# A nanobody against the N-terminal part of L-threonine dehydrogenase

The starting design was a nanobody that laid its CDR3 along a strand of the target and rested its CDR2 against a helix. The target was an N-terminal L-threonine dehydrogenase sequence from Bacilli, annotated as an authentic frameshift. All structures and outcomes here were computed, and no affinity was measured.

Target sequence: MHKVMVTGCLGQIGSELVTQLRAQNGVDSVIATDIRRPDHNETVESGPFEVLDVTDYDRMLKIATDYQVDTLIHLAALLSAVAEERP

Starting nanobody: QVQLQESGGGLVQPGGSLRLSCAASGDGFDEYSMGWYRQAPGHQRELVAVKISDDLTYYTESVKGRFTISRDNARKMVYLQMNSLKPEDTAVYYCNAQNLVIRLDNLRGDDYWGQGTQVTVSS

Residues are numbered sequentially along each chain, without an antibody numbering scheme. In CDR3, Leu100, Ile102 and Leu104 made backbone hydrogen bonds with target His74, Leu72 and Asp70, respectively, much as neighbouring strands pair in a sheet. In CDR2, Ile52, Leu56 and Tyr58 gathered around target Leu17. Framework Arg45 and Lys64 formed salt bridges with target Glu85 and Glu16, while binder Glu61 and Asp111 sat near like charges on target Glu16 and Glu84.

Every replacement below was made in the nanobody, and each variant was built on, and compared with, the best design so far.

## Trial 1

The replacements p.Tyr58Leu and p.Arg103Ile ranked far lower than the start. Tyr58 had covered Ile13, Glu16 and Leu17 on the target helix, whereas Arg103 had only grazed target His2, Asp70 and Thr71. The variant could not be placed reliably, so its new contacts were unknown and neither change could be singled out.

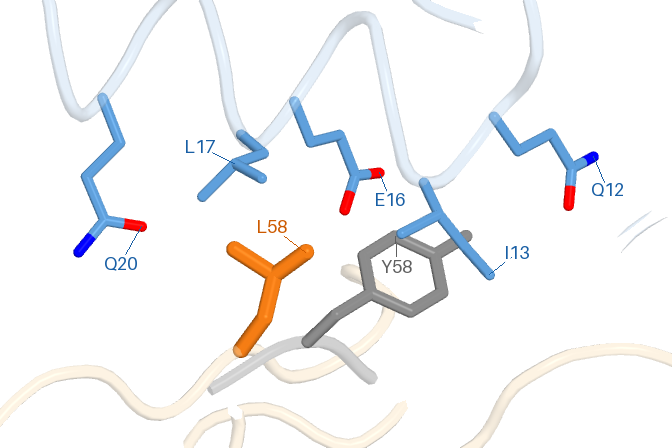
The p.Tyr58Leu site, with the old side chain gray, the new one orange, and target residues including Ile13, Glu16 and Leu17 blue. Throughout, dashed lines are the polar contacts of just the one model drawn; a bond that most other predictions lack is treated as absent in the text.

## Trial 2

Pairing p.Ile52Met with p.Tyr58Leu was predicted to be damaging. Both original side chains had leaned on target Leu17, and no dependable pose emerged for the variant. Methionine and leucine are both hydrophobic, which suggested that greasiness alone was not enough on this face of CDR2.

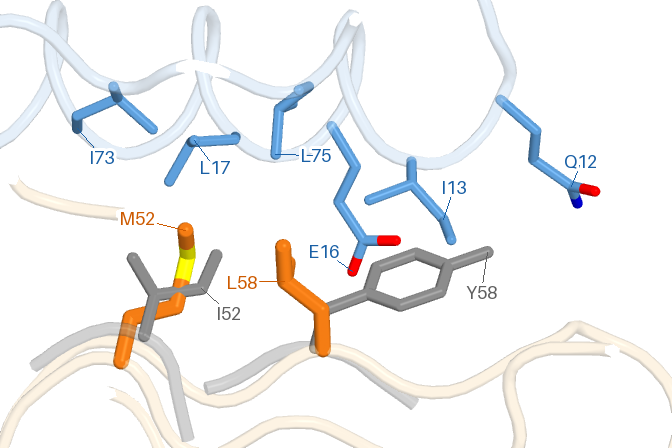
The replacements p.Ile52Met and p.Tyr58Leu beside target Ile13, Glu16, Leu17, Ile73 and Leu75.

## Trial 3

With p.Ile52Met and p.Tyr58Arg, the design ranked far lower. Arginine might in principle have paired with target Glu16, which Tyr58 had touched, but the prediction settled on no trustworthy arrangement. As the methionine was shared with trial 2, arginine seemed a poorer fit than leucine, perhaps because it brought charge toward target Ile13 and Leu17.

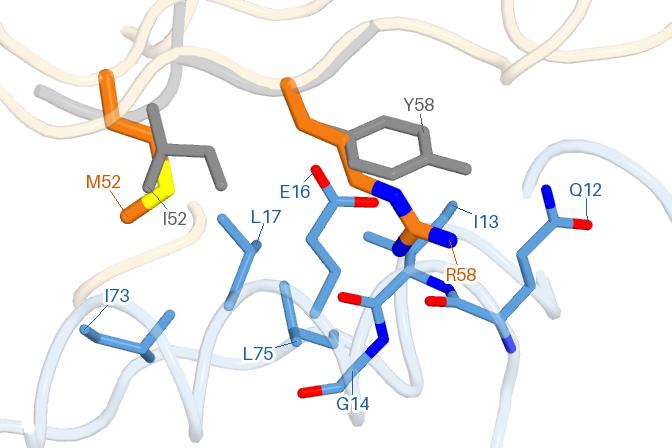
The p.Ile52Met and p.Tyr58Arg variant laid onto the earlier design's pose, near target Ile13, Glu16 and Leu17.

## Trial 4

The combination of p.Thr57Asp and p.Ile102His ranked lower. Asp57 gave up the threonine's faint contact with target Leu17 and Gln20. His102 kept the backbone bond and packing with target Leu72 but no longer lay against His74. Elsewhere, binder Leu56 lost target Leu21, and binder Leu107 lost target Tyr57. A polar ring may have suited the strand less well than isoleucine, though the aspartate could also have contributed.

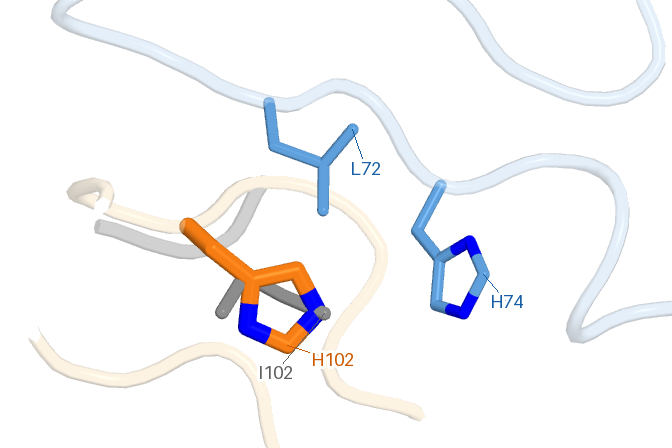
The p.Ile102His replacement with target Leu72 and His74.

## Trial 5

Together, p.Leu56Phe and p.Leu100Val were predicted to be advantageous, and both were carried forward. Leu56 had contacted target Leu17, Gln20 and Leu21; the phenylalanine lay across Glu16, Leu17 and Gln20, and neighbouring binder Asp55 gained a backbone hydrogen bond to that glutamine. Val100 preserved the backbone bond to target His74 and the packing against Leu78.

Some packing was lost, including that of binder Ile52 on target Leu17 and binder Ile102 on target His74. A flat ring spread over the helix was a plausible source of the gain, but the replacements were not tested separately.

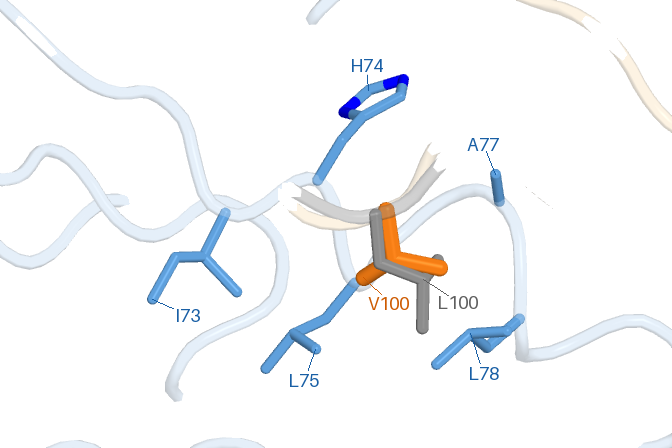
The p.Leu100Val replacement among target Ile73, His74, Leu75, Ala77 and Leu78.

## Trial 6

The variant with p.Tyr58Gly and p.Gln98Lys ranked higher and became the best design so far. In the preceding design, Tyr58 had hydrogen-bonded to target Gln12 and packed against Gln12, Ile13 and Glu16. Glycine kept only a slight touch on Ile13. Lys98, however, settled against target Ala77 and Leu78, which glutamine had merely brushed; lysine's long hydrocarbon stem can serve as a packing surface.

Further contacts appeared nearby. The backbone of binder Tyr59 bonded to target Gln12, binder Tyr37 bonded to the backbone of target Leu78, and binder Val50 packed on that leucine. Removing the ring may have let this whole face seat more closely, although the lysine could have shared the credit.

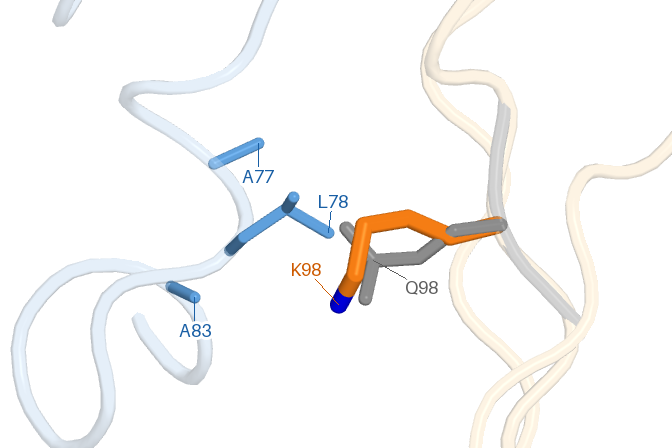
The p.Gln98Lys replacement next to target Ala77, Leu78 and Ala83.

## Trial 7

Introducing p.Val100Thr and p.Arg103Lys was predicted to be severely damaging. Thr100 retained the backbone bond to target His74, Lys103 turned a glancing contact with target Thr71 into a hydrogen bond, and binder Leu47 and Phe56 picked up target Ile13. These contacts did not explain the drop. One possibility was the cost of shielding threonine's hydroxyl from water where leucine and valine had served.

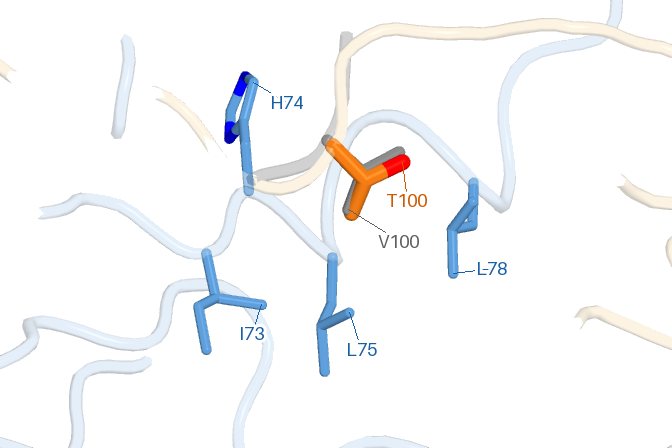
The p.Val100Thr site with target Ile73, His74, Leu75 and Leu78.

## Trial 8

The pair p.Arg103Glu and p.Asp111Glu ranked much lower. Glu103 skimmed target Asp70 and Thr71 just as arginine had, while Glu111 lost the aspartate's tenuous contact with target Ala83 and Glu84. With so little change in contacts, repulsion from target Asp70 was a possible contributor, but no more than that.

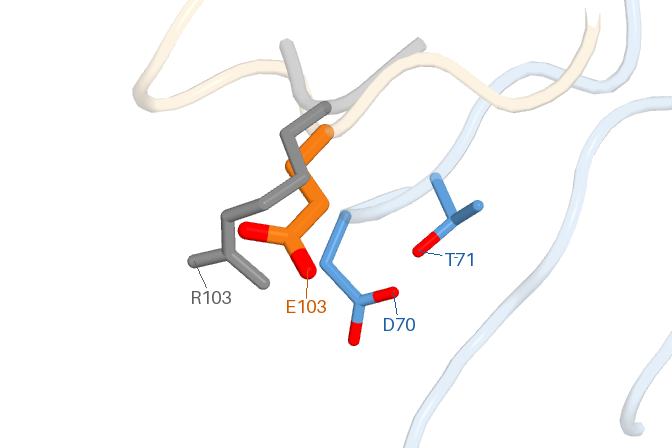
The p.Arg103Glu replacement beside target Asp70 and Thr71.

## Trial 9

A design bearing p.Asp55Ser and p.Val101Trp ranked far lower. Ser55 maintained the backbone hydrogen bond to target Gln20. Trp101 packed on target Thr71 and Ile73, which valine had hardly reached, and binder Ile102 regained target His74. The added packing left the result unexplained; the bulky indole or the loss of the aspartate may have carried a hidden cost.

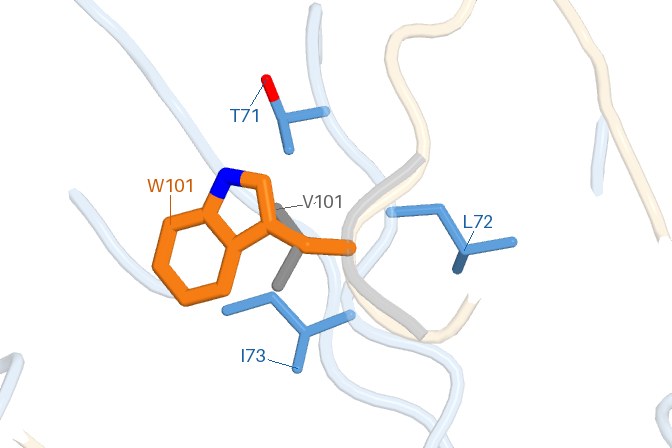
The p.Val101Trp replacement along target Thr71, Leu72 and Ile73.

## Trial 10

The replacements p.Asp54Pro and p.Val101Ile were predicted to be tolerated, ranking about level, and were not kept. Neither aspartate nor proline at 54 had a lasting contact with the target. Ile101, like valine, only skirted target Thr71, Leu72 and Ile73, as might be expected of an exchange between similar branched side chains.

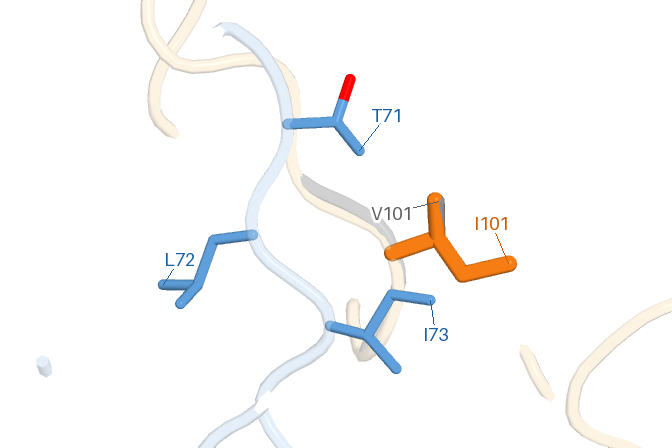
The p.Val101Ile site with target Thr71, Leu72 and Ile73.

## Trial 11

Combining p.Gly58Asp with p.Asp111His was predicted to be very damaging. Gly58 had lightly touched target Ile13, and Asp111 had done the same at target Ala83 and Glu84. The variant had no reliable docking arrangement. Aspartate at 58 could have crowded the helix and repelled target Glu16, but that was only an inference from the earlier pose.

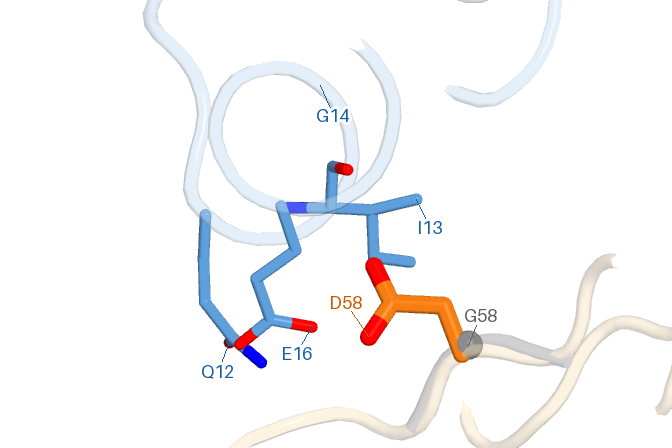
The p.Gly58Asp replacement, with the variant laid onto the earlier design's pose, near target Gln12, Ile13, Gly14 and Glu16.

## Trial 12

With p.Gly58Phe and p.Arg103Ala, the nanobody ranked lower. Phe58 restored ring packing on target Gln12, Ile13 and Glu16, and Ala103 retained just a trace of contact with target Asp70. The hydrogen bonds from binder Tyr37 to target Leu78 and from binder Tyr59 to target Gln12 disappeared. They had arrived when the ring left in trial 6, which supported the idea that glycine made room for them.

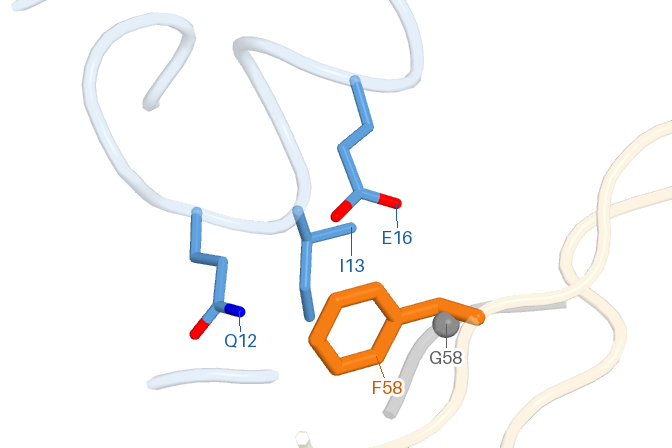
The p.Gly58Phe replacement against target Gln12, Ile13 and Glu16.

## Trial 13

The double replacement p.Lys98Trp and p.Ile102Trp ranked far lower. Lys98 had rested on target Ala77 and Leu78, and Ile102 had both bonded to and packed against target Leu72. No credible pose was found with the tryptophans. One or both may have been too large for CDR3 to lie along the strand.

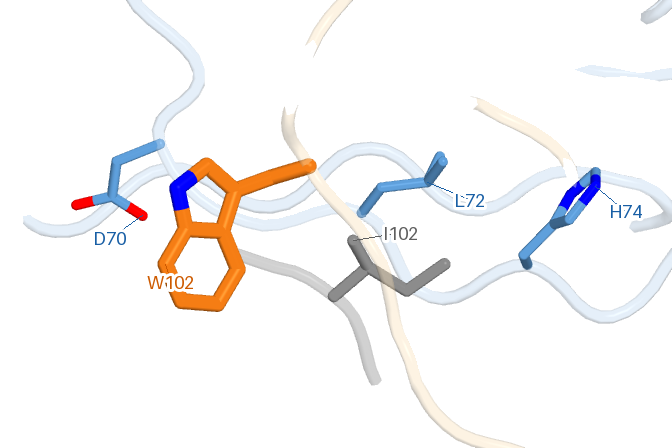
The p.Ile102Trp replacement, with the variant laid onto the earlier design's pose, by target Asp70, Leu72 and His74.

## Trial 14

Making p.Ile52Leu and p.Phe56Leu was predicted to be strongly damaging. Ile52 by now packed on target Leu75, and leucine did likewise. Leu56 held target Leu17 but lost the ring's reach to Glu16 and Gln20, while binder Val100 gained packing on target His74. Reduced cover of the helix, altered branching at 52, or both could have been responsible.

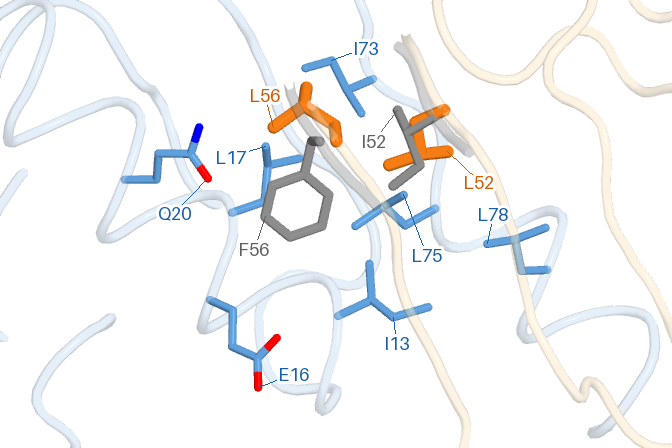
The replacements p.Ile52Leu and p.Phe56Leu with target Glu16, Leu17, Gln20 and Leu75.

## Trial 15

The variant carrying p.Ile52Thr and p.Arg103Phe ranked much lower. Its placement was too uncertain for contacts to be read. Threonine introduced a hydroxyl where isoleucine had met target Leu75, and phenylalanine removed a positive charge near target Asp70. Either might have mattered.

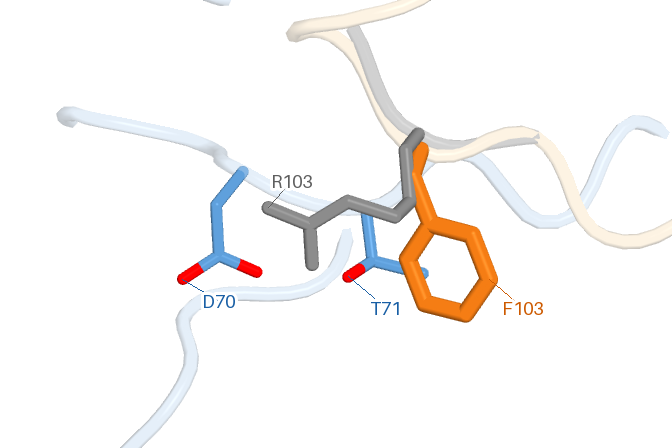
The p.Arg103Phe site with target Asp70 and Thr71.

## Trial 16

Together, p.Phe56Leu and p.Leu104Ile were predicted to be tolerated, leaving the best design so far unchanged. Leu56 again packed only on target Leu17. Ile104 kept the backbone bond and packing with target Asp70, but exchanged Val69 for Leu61 and Ala64 on a target helix. Binder Ile102 also gained target His74. Either these contacts offset the missing ring, or the change at 52 had caused much of the fall in trial 14.

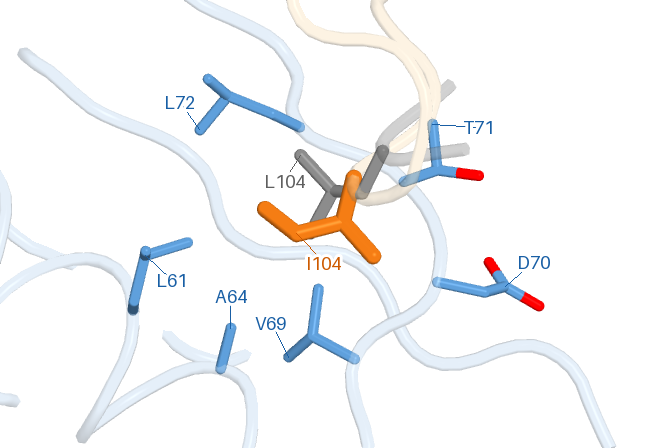
The p.Leu104Ile replacement among target Leu61, Ala64, Val69 and Asp70.

## Trial 17

Pairing p.Lys98Tyr with p.Ile102Met gave a design that ranked far lower. Tyr98 packed on target Ala77 and Leu78 as lysine had. Met102 preserved the bond and packing with target Leu72 and added His74, and binder Leu47 and Phe56 gained target Ile13. Nothing in these contacts accounted for the loss.

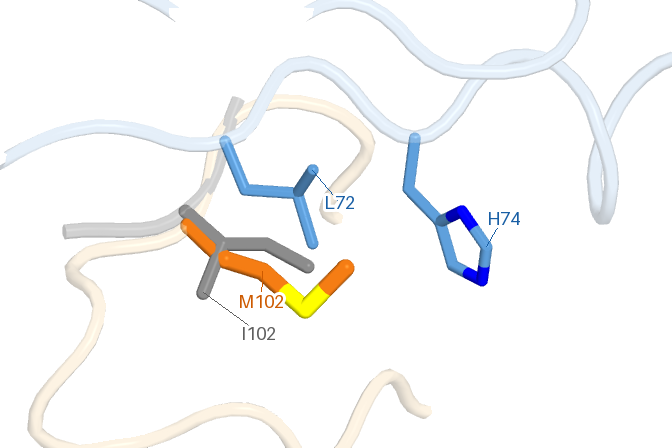
The p.Ile102Met replacement beside target Leu72 and His74.

## Trial 18

The replacements p.Tyr59Arg and p.Asp111Glu were predicted to be highly damaging. Arg59 only brushed target Gln12 and Ile13, without the tyrosine's backbone bond to Gln12, and Glu111 again lost touch with target Ala83 and Glu84. The tyrosine ring may have helped position its own backbone, although Glu111 had also featured in the poor result of trial 8.

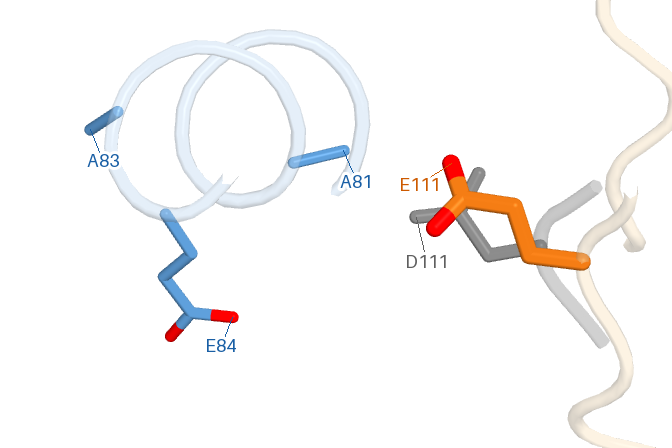
The p.Asp111Glu site near target Ala81, Ala83 and Glu84.

## Trial 19

With p.Ile102Met and p.Leu104Phe, the design ranked higher, and both replacements were kept. Leu104 had packed on target Val69 and Asp70. Phe104 retained these and the backbone bond while reaching target Met5, Met60, Leu61, Ala64, Thr71 and Leu72, a largely hydrophobic pocket between strands and helix. Met102 kept its backbone bond to target Leu72 and shifted its packing to His74. Binder Val101 and Leu107 gained target Ile73 and Leu72, respectively, though binder Glu61 approached the like charge of target Glu16.

Filling the pocket was the likeliest reason for the gain, but Phe104 was never tested alone. Methionine's presence here also pointed to Tyr98 as the likelier problem in trial 17.

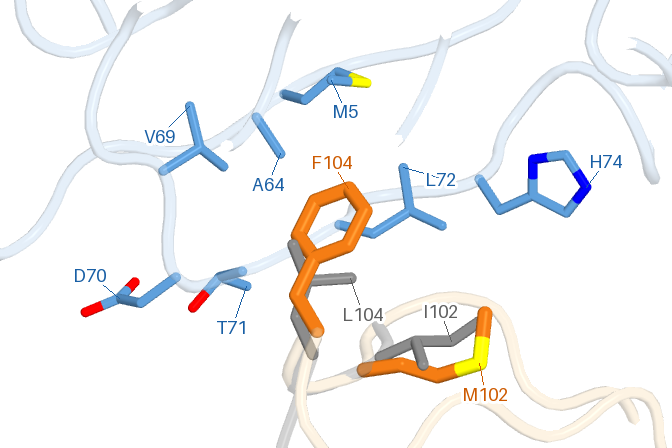
The replacements p.Ile102Met and p.Leu104Phe with target Met5, Ala64, Val69, Asp70, Leu72 and His74.

## The final design and what the target wants

The design from trial 19 was the best overall and ranked far higher than the start, with a confidently predicted interface. It carried p.Leu56Phe, p.Tyr58Gly, p.Gln98Lys, p.Leu100Val, p.Ile102Met and p.Leu104Phe.

Final nanobody: QVQLQESGGGLVQPGGSLRLSCAASGDGFDEYSMGWYRQAPGHQRELVAVKISDDFTGYTESVKGRFTISRDNARKMVYLQMNSLKPEDTAVYYCNAKNVVMRFDNLRGDDYWGQGTQVTVSS

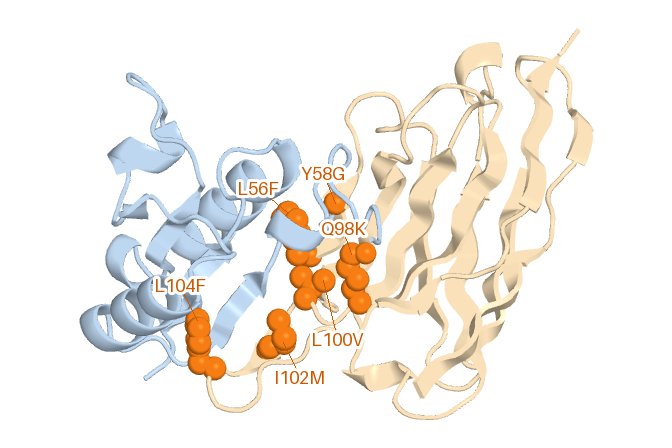
The whole final complex, with the target pale blue, the binder pale orange and side chains that differ from the start as orange spheres.

The predictions favored a CDR3 whose backbone at 100, 102 and 104 paired with target His74, Leu72 and Asp70. They preferred hydrophobic side chains along it: valine at 100, valine or isoleucine at 101, methionine or isoleucine at 102, and phenylalanine in the pocket at 104. Against target Ala77 and Leu78, designs with lysine at 98 fared better than those with aromatic rings.

In CDR2, they favored isoleucine at 52 against target Leu75, phenylalanine at 56 across the helix and glycine at 58. Backbone hydrogen bonds from binder Asp55 and Tyr59 reached target Gln20 and Gln12, and framework Lys64 paired with target Glu16.

The predictions argued against polar side chains at 100 and 102, tryptophan at 98, 101 or 102, and charge at 58. Every variant that altered binder Ile52, Arg103 or Asp111 also ranked lower, though the last two made little contact. Because replacements always came in pairs, each of these preferences remained an inference.